# Binder variants against a TerB family tellurite resistance protein

This site on a TerB family tellurite resistance protein from Parabacteroides posed a problem of mixed chemistry. Its helices and a neighbouring loop presented hydrophobic side chains among charged groups, so a binder had to cover the former without leaving the latter buried and unpaired.

Target sequence: MLKRDFILVQIEELTKVVLQIIMNRNTNAARHTPELIQTVYSSLKLDRPTLMTVQPEELIRQLDSDDNGGIPRLEIAVKTLIEESYLYPDEEQAMLQKAKTLLEYIQTHDNTFSLERVNMLDELERRIL

Starting minibinder, 89 residues: MSEIEKELRKIAEKEVEKILKQLKEHGKKYEDVPDDSLDIGIIMYGNNYLAIVDLRKNYVKFRFYDENGEYIEDIIVYRKEVLKILKKQ

The predicted pose of the binder on its target:
């Protein structure tokens, strides 16, 4: 199996978890959202404090796994952070601002197009005060 | 072709149109997408469906889920149809 095939499988599986978080948000199943968020972070060997405090280039390096998967993995982590921000109103703006910082770093260091990155930046524009 | 498949295909083609606009706005062209693109993970909230979107050189694949998170169907919009949609813009 090529390294790119492994990244695609991992990214798809984690994207399914993020999809579940979004679908659950306004339902009774939202009680499971903290567990789903932890599933994403644990799968990436991250936690929210690391995501909030570590510089973007170091996060990408930590997530890379020698397969050039650092940026797509960071994008999933940022999507998860944005969804997590709904759970913590007192921290929401700080979490959204860090998400914006991470995405802007990726935007200037990755010439490839990412639909999810564009959609996240549009959401952040609406939600950041 | 079932009624649900027809509906999902309309949604998918509409989303391809949006993807092509976003590419253009960022100075990109679908014609230049490499074979090994990794652009996965667009999540949509259109018409009571969500999708994982896989943008590739030869197709755009939509894996649709219903509002309960249950898998419905894959819809694939092949390159020929993507380019046809692009020409109408």
């Amino acid at each position: 199996m090529l390294k790119r095939d492994f990244i695609l499988v991992q990214i798809e599986e984690l994207t399914k978890v993020v999809l579940q978080i979004i679908m659950n948000r306004n339902t009774n199943a939202a009680r499971h959202t903290p567990e789903l968020i932890q599933t994403v972070y644990s799968s990436l060997k991250l936690d929210r404090p690391t995501l909030m405090t570590v510089q973007p280039e170091e996060l990408i390096r930590q997530l890379d796994s020698d397969d050039n998967g650092g940026i797509p993995r960071l994008e999933i982590a940022v999507k998860t952070l944005i969804e997590e921000s709904y759970l913590y109103p007192d921290e929401e703006q700080a979490m959204l601002q860090k998400a914006k910082t991470l995405l802007e770093y990726i935007q200037t260091h990755d010439n490839t197009f990412s639909l999810e990155r564009v959609n996240m930046l549009d959401e952040l524009e609406r939600r950041i005060l | 072709m079932s009624e649900i498949e027809k509906e999902l295909r309309k949604i998918a083609e509409k989303e391809v149109e949006k993807i092509l606009k976003q590419l253009k706005e960022h100075g990109k062209k679908y014609e230049d997408v490499p074979d090994d693109s990794l652009d996965i993970g667009i999540i949509m909230y259109g018409n009571n469906y969500l999708a994982i979107v896989d943008l590739r050189k030869n197709y755009v694949k939509f894996r649709f889920y219903d509002e309960n998170g249950e898998y419905i169907e894959d819809i694939i919009v092949y390159r020929k149809e993507v380019l046809k949609i692009l020409k109408k813009q």

All structures, and every judgement of how a mutation affected binding, were computed rather than measured. Each trial was compared with the parent, the best design up to that point, and mutations were carried forward only where stated. All mutated positions belonged to the binder.

## The sheet and an adjoining loop

Trial 1 put valine in place of Leu50, which lay in the second strand against target Leu19 and Met23. The takeaway was that predicted binding held steady. The variant could not be placed reliably, but leucine's full length appeared dispensable.

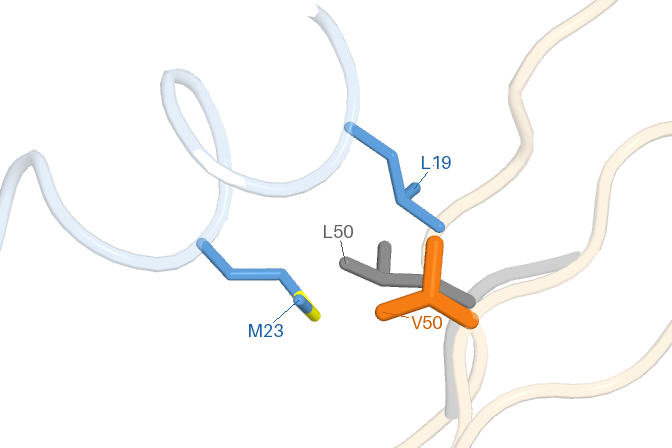
Valine (orange) in place of Leu50 (gray), with target Leu19 and Met23 (blue). The close-ups each come from a single predicted structure, whose polar contacts are dashed; a bond that most other predictions lack is treated as absent in the text.

Trial 2 put phenylalanine in place of Gly69, a loop residue that grazed target Met23. The model indicated essentially unaltered binding. Whether the ring found a partner was unclear, as the pose was uncertain.

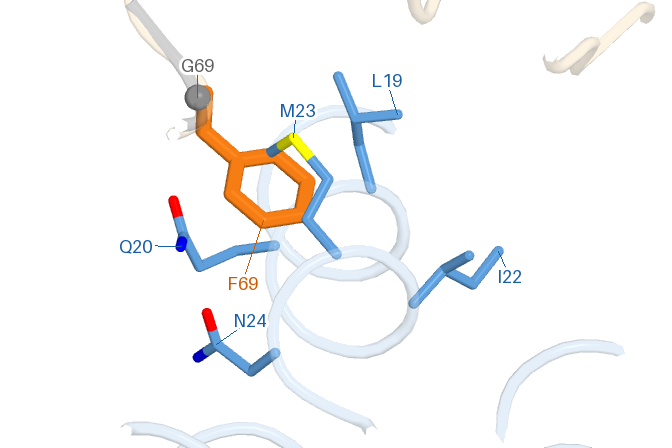
Phenylalanine in place of Gly69, overlaid on the parent's pose, with target Leu19, Gln20 and Met23.

Trial 3 put glycine in place of Tyr65, which rested on target Leu19 from the third strand. In this variant, the predicted interaction was weakened. No dependable pose emerged, though removing the ring plausibly uncovered the leucine or loosened the strand.

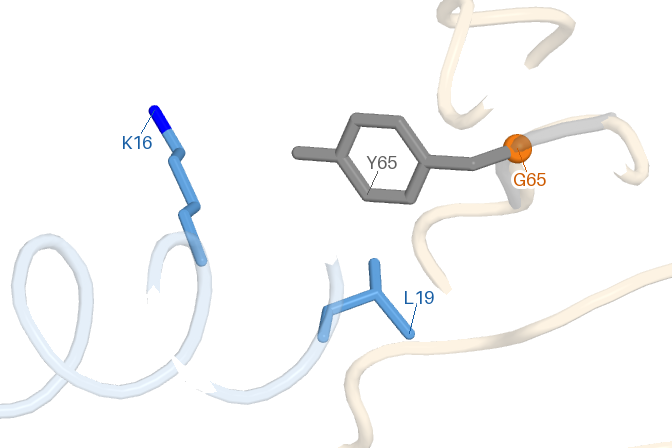
Glycine in place of Tyr65, overlaid on the parent's pose, with target Lys16 and Leu19.

Trial 4 put arginine in place of Leu55, a second-strand residue brushing target Phe113 and Leu115. With this mutation, the interaction was expected to be largely unaffected. The geometry was unresolved; arginine may have turned its charge toward solvent.

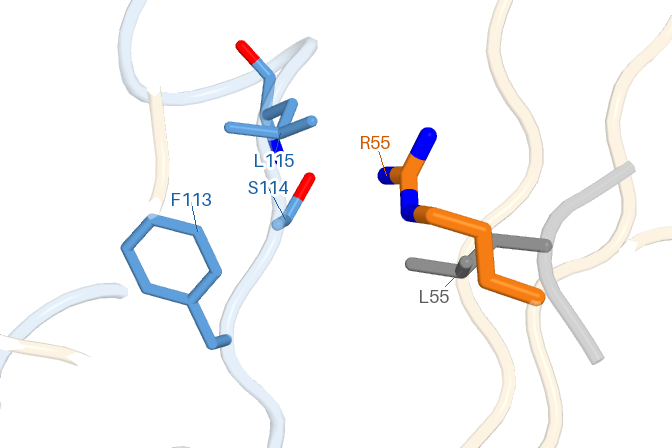
Arginine in place of Leu55, with target Phe113, Ser114 and Leu115.

Trial 5 put threonine in place of Ile52, which met target Thr15 and Lys16 from the second strand. The upshot was little change in predicted binding. Threonine only skimmed target Thr15 and Leu19, and binder Ile40 lost contact with target Ile11. Branching at the beta carbon, shared with isoleucine and suited to strands, may have sufficed.

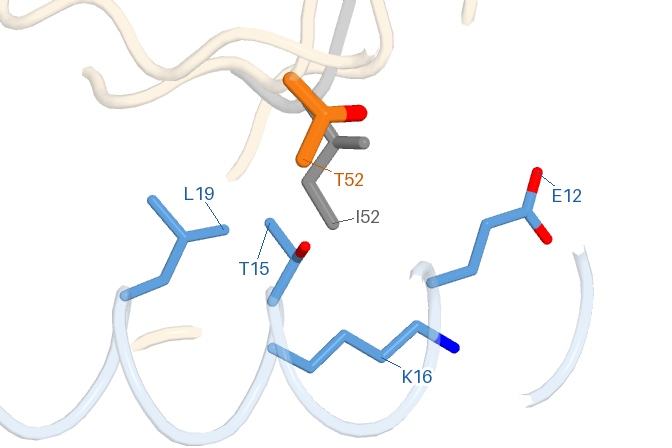
Threonine in place of Ile52, with target Thr15, Lys16 and Leu19.

Trial 6 put isoleucine in place of Asp54, a second-strand residue without a persistent target contact. The model indicated greatly improved binding, and this variant became the parent. Isoleucine made only light contact with target Glu12, so the gain perhaps came from removing a like charge near that glutamate or from stabilising the strand.

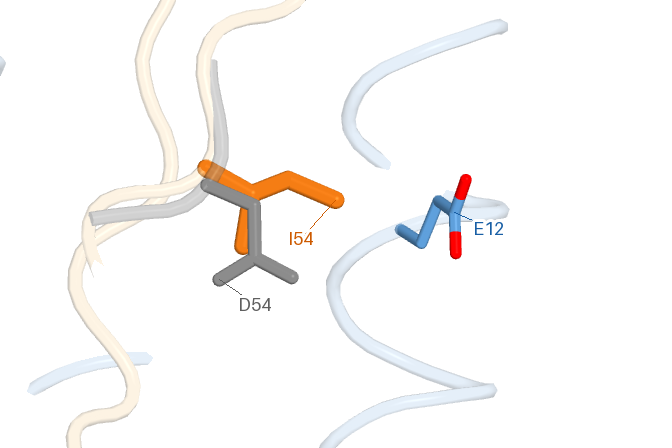
Isoleucine in place of Asp54, with target Glu12.

## The first helix, the following loop and the sheet

Trial 7 put serine in place of Gln22, which hydrogen-bonded to target Asn119 from the first helix. In this variant, the modelled interaction was preserved. Serine lacked that bond and merely brushed target Phe113 and Val118, suggesting that the bond contributed little.

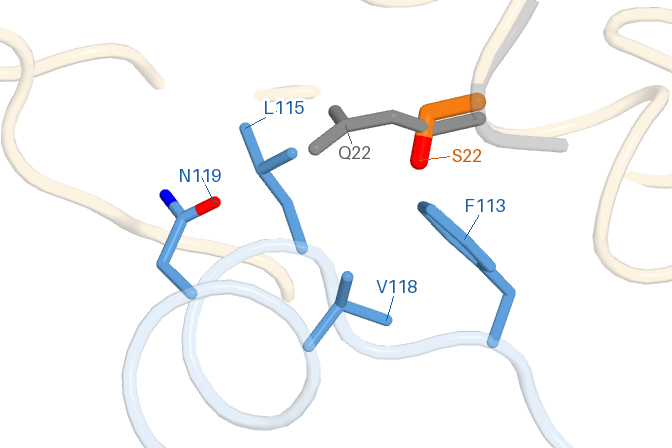
Serine in place of Gln22, with target Phe113, Val118 and Asn119.

Trial 8 put serine in place of Ile52, which in this parent contacted target Thr15, Lys16 and Leu19. With serine, the interaction was predicted to be strongly disfavoured. No reliable pose was obtained. Serine lacks the branching of threonine, which might explain their different outcomes, although the parents also differed.

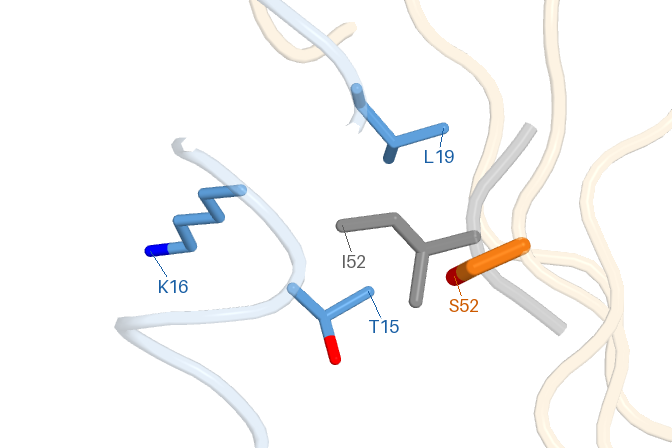
Serine in place of Ile52, with target Thr15, Lys16 and Leu19.

Trial 9 put isoleucine in place of Asp39, a loop residue that lay against target Ser114 and Leu115 and hydrogen-bonded to the latter's backbone. The result was that predicted binding deteriorated. Isoleucine held no lasting contact, binder Leu38 left target Ile7, and binder Ile42 left target Val18 and Ile22. A side chain unable to accept the hydrogen bond probably unmoored the segment.

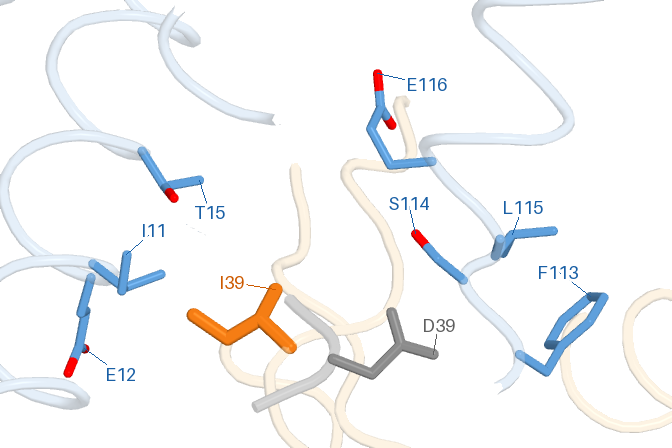
Isoleucine in place of Asp39, with target Phe113, Ser114, Leu115 and Glu116.

Trial 10 put glycine in place of Tyr49, a second-strand residue with no consistent partner on the target. The model reported much improved binding, and the mutation was carried forward. Glycine had no such partner either, but binder Leu50 gained contact with target Ile22. The strand may have settled differently, though the contacts hardly explained so large an effect.

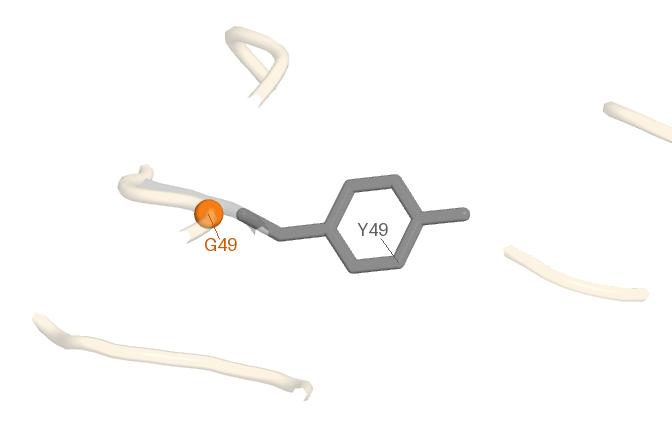
Glycine in place of Tyr49, with no target residue near enough to draw.

Trial 11 put valine in place of Ile43 in the first strand. This residue had contacted target Thr15, Val18 and Leu19 in the starting design, but now only grazed target Leu115. In the valine variant, the computed interaction was maintained. The glancing contact persisted, suggesting that a smaller beta-branched residue served equally well.

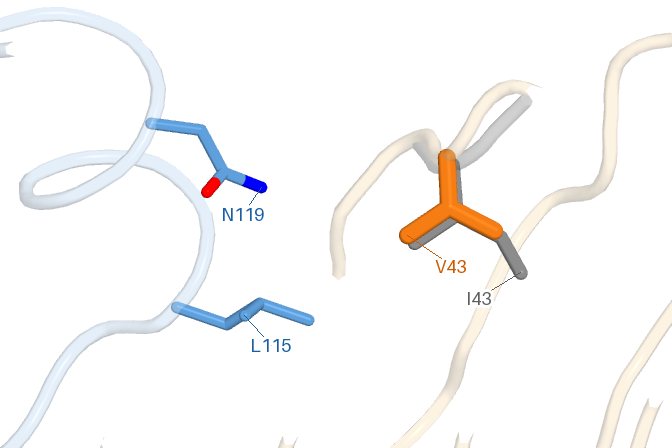
Valine in place of Ile43, with target Leu115 and Asn119.

Trial 12 put methionine in place of Asn48, a second-strand residue just reaching target Met23. With methionine, the interaction was expected to be about the same. Contact remained marginal, consistent with a peripheral position.

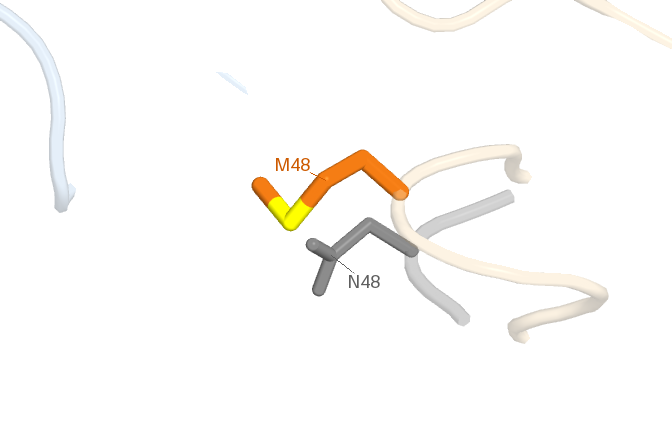
Methionine in place of Asn48, with no target residue within drawing range.

Trial 13 put lysine in place of Leu23, which leaned on target Phe113 from the first helix. On balance, predicted binding held steady. Lysine kept that contact, probably through its hydrocarbon stem, although binder Asp39 no longer nestled against target Leu115, nor binder Leu55 against target Phe113.

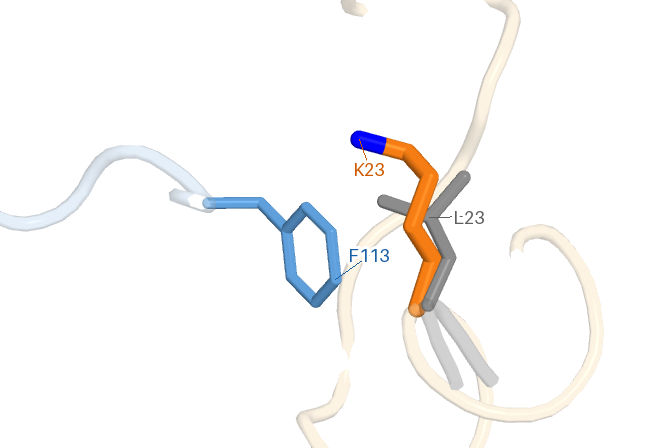
Lysine in place of Leu23, with target Phe113.

## The loop before the first strand

Trial 14 put glutamate in place of Asp39, the binder's link to target Ser114 and the Leu115 backbone. The model indicated severely impaired binding. Glutamate still touched Ser114 but lacked the hydrogen bond, and binder Ile42 lost target Ile22. The charge was unchanged, so the extra methylene probably misplaced the carboxylate.

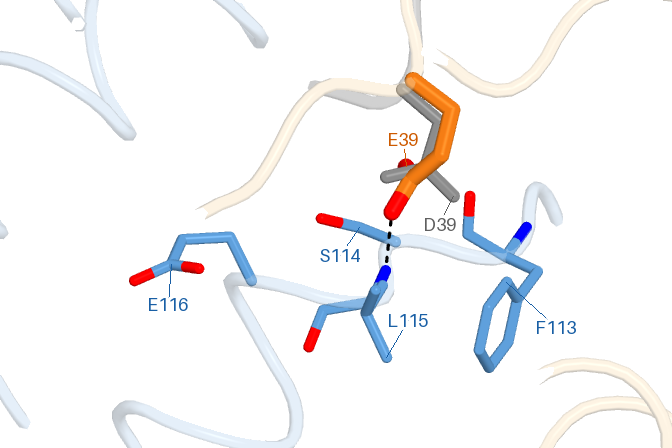
Glutamate in place of Asp39, with target Ser114 and Leu115.

Trial 15 put glutamine in place of Leu38, which sat among target Arg4, Ile7, Leu8 and Pro72. In this variant, the predicted interaction was greatly weakened. Glutamine retained only Leu8, binder Ile40 lost target Ile11, and the salt bridge from binder Arg63 to target Glu12 disappeared. A polar amide presumably suited this largely hydrophobic patch poorly.

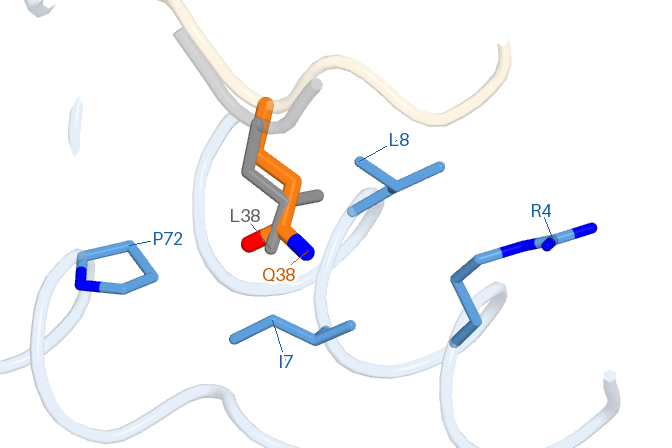
Glutamine in place of Leu38, with target Arg4, Ile7, Leu8 and Pro72.

Trial 16 put phenylalanine in place of Asp39, again altering the partner of target Ser114 and Leu115. With this mutation, the interaction was computed to be heavily disfavoured. The pose was uncertain, but the ring could not supply aspartate's hydrogen bond, a likely shortcoming of all the replacements tried here.

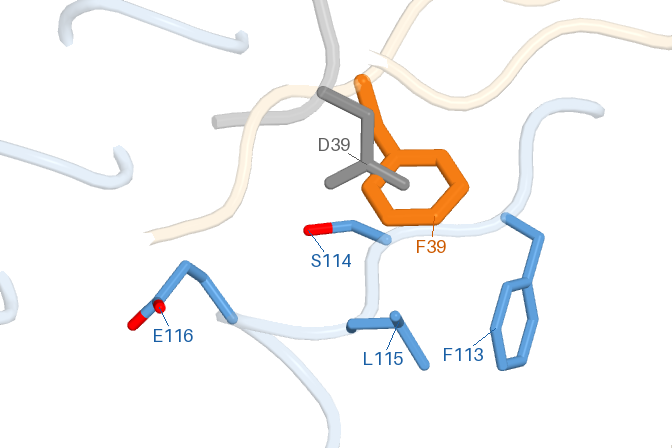
Phenylalanine in place of Asp39, with target Phe113 through Glu116.

## The first and second strands

Trial 17 put leucine in place of Ile43, which lightly touched target Leu115. The takeaway was a sharp deterioration in predicted binding. Leucine made no stable contact, binder Ile42 lost target Val18 and Leu19, and binder Gln22 lost its bond to target Asn119, although binder Ile54 closed against target Glu12. Since valine was tolerated, beta branching may have held this strand in position.

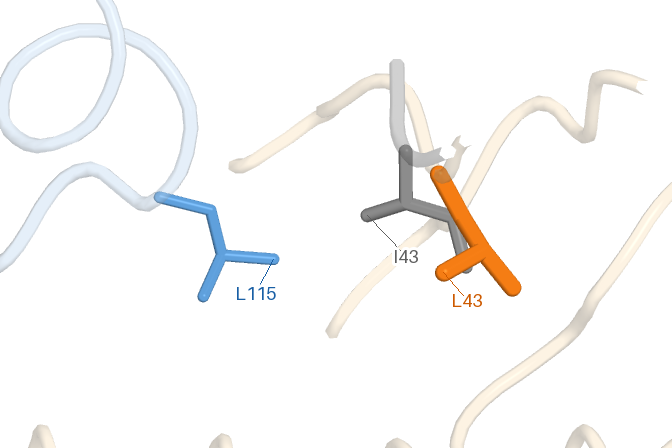
Leucine in place of Ile43, with target Leu115.

Trial 18 put tyrosine in place of Ile52, which lay across target Thr15, Lys16 and Leu19. The model reported greatly impaired binding. Tyrosine kept only Thr15. Binder Asp39 gained a hydrogen bond to target Ser114, but binder Ile42 lost target Val18 and binder Arg63 lost its salt bridge. The ring was probably too bulky for a position suited to compact, branched residues.

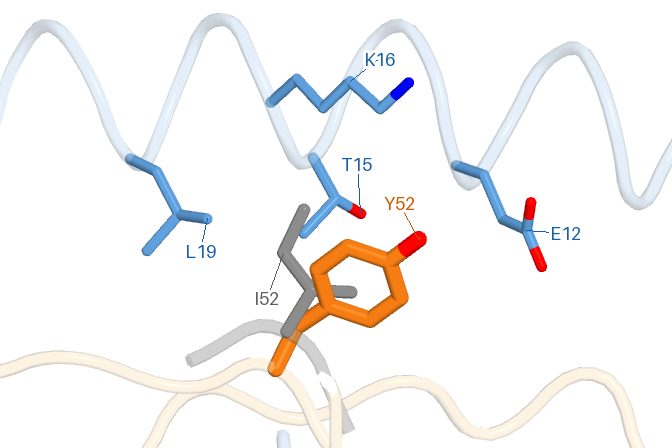
Tyrosine in place of Ile52, with target Glu12, Thr15, Lys16 and Leu19.

Trial 19 put glycine in place of Leu50, then in contact with target Leu19, Ile22 and Met23. In this variant, the predicted interaction was strengthened, and the mutation was kept. Glycine scarcely reached Leu19 and Met23, and binder Val53 lost target Leu115. However, binder Met44 gained target Ile22, and the backbone of binder Gly69 hydrogen-bonded to target Lys16. As valine had suggested, leucine seemed dispensable, and removing it entirely may have let its neighbours approach.

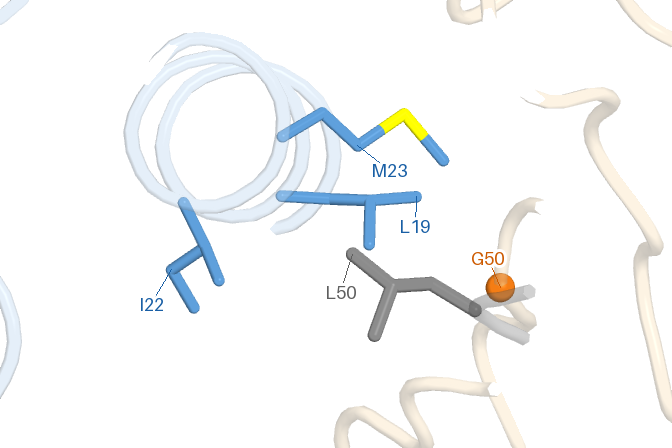
Glycine in place of Leu50, with target Leu19, Ile22 and Met23.

## The whole interface

The best design carried glycine in place of Tyr49, glycine in place of Leu50 and isoleucine in place of Asp54. Its predicted binding was far better than that of the starting design, and its interface was modelled with confidence.

Final sequence: MSEIEKELRKIAEKEVEKILKQLKEHGKKYEDVPDDSLDIGIIMYGNNGGAIVILRKNYVKFRFYDENGEYIEDIIVYRKEVLKILKKQ

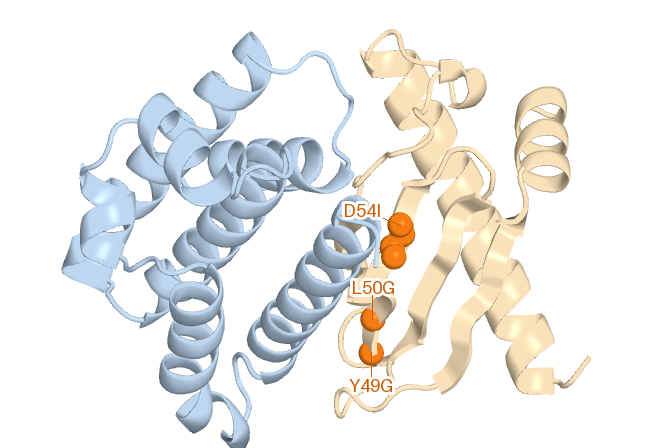
The final complex, with the target pale blue, the binder pale orange and side chains differing from the start as orange spheres.

The predictions favoured hydrophobic cover for the target's helices: leucine at binder position 38 against target Ile7 and Leu8, a compact beta-branched residue at 52 against target Thr15, and tyrosine at 65 over target Leu19. Binder Ile40, Ile42 and Met44 extended this surface, and binder Arg63 paired with target Glu12, although none of these was varied. At binder position 39, the predictions favoured aspartate, apparently for its hydrogen bond to the target's Leu115 backbone.

Elsewhere in the binder, they favoured beta branching at 43, isoleucine over aspartate at 54, and glycine over the original bulky residues at 49 and 50, while the first helix tolerated the changes tried at 22 and 23. They argued against replacing Asp39, or placing glutamine at 38, leucine at 43, serine or tyrosine at 52, or glycine at 65.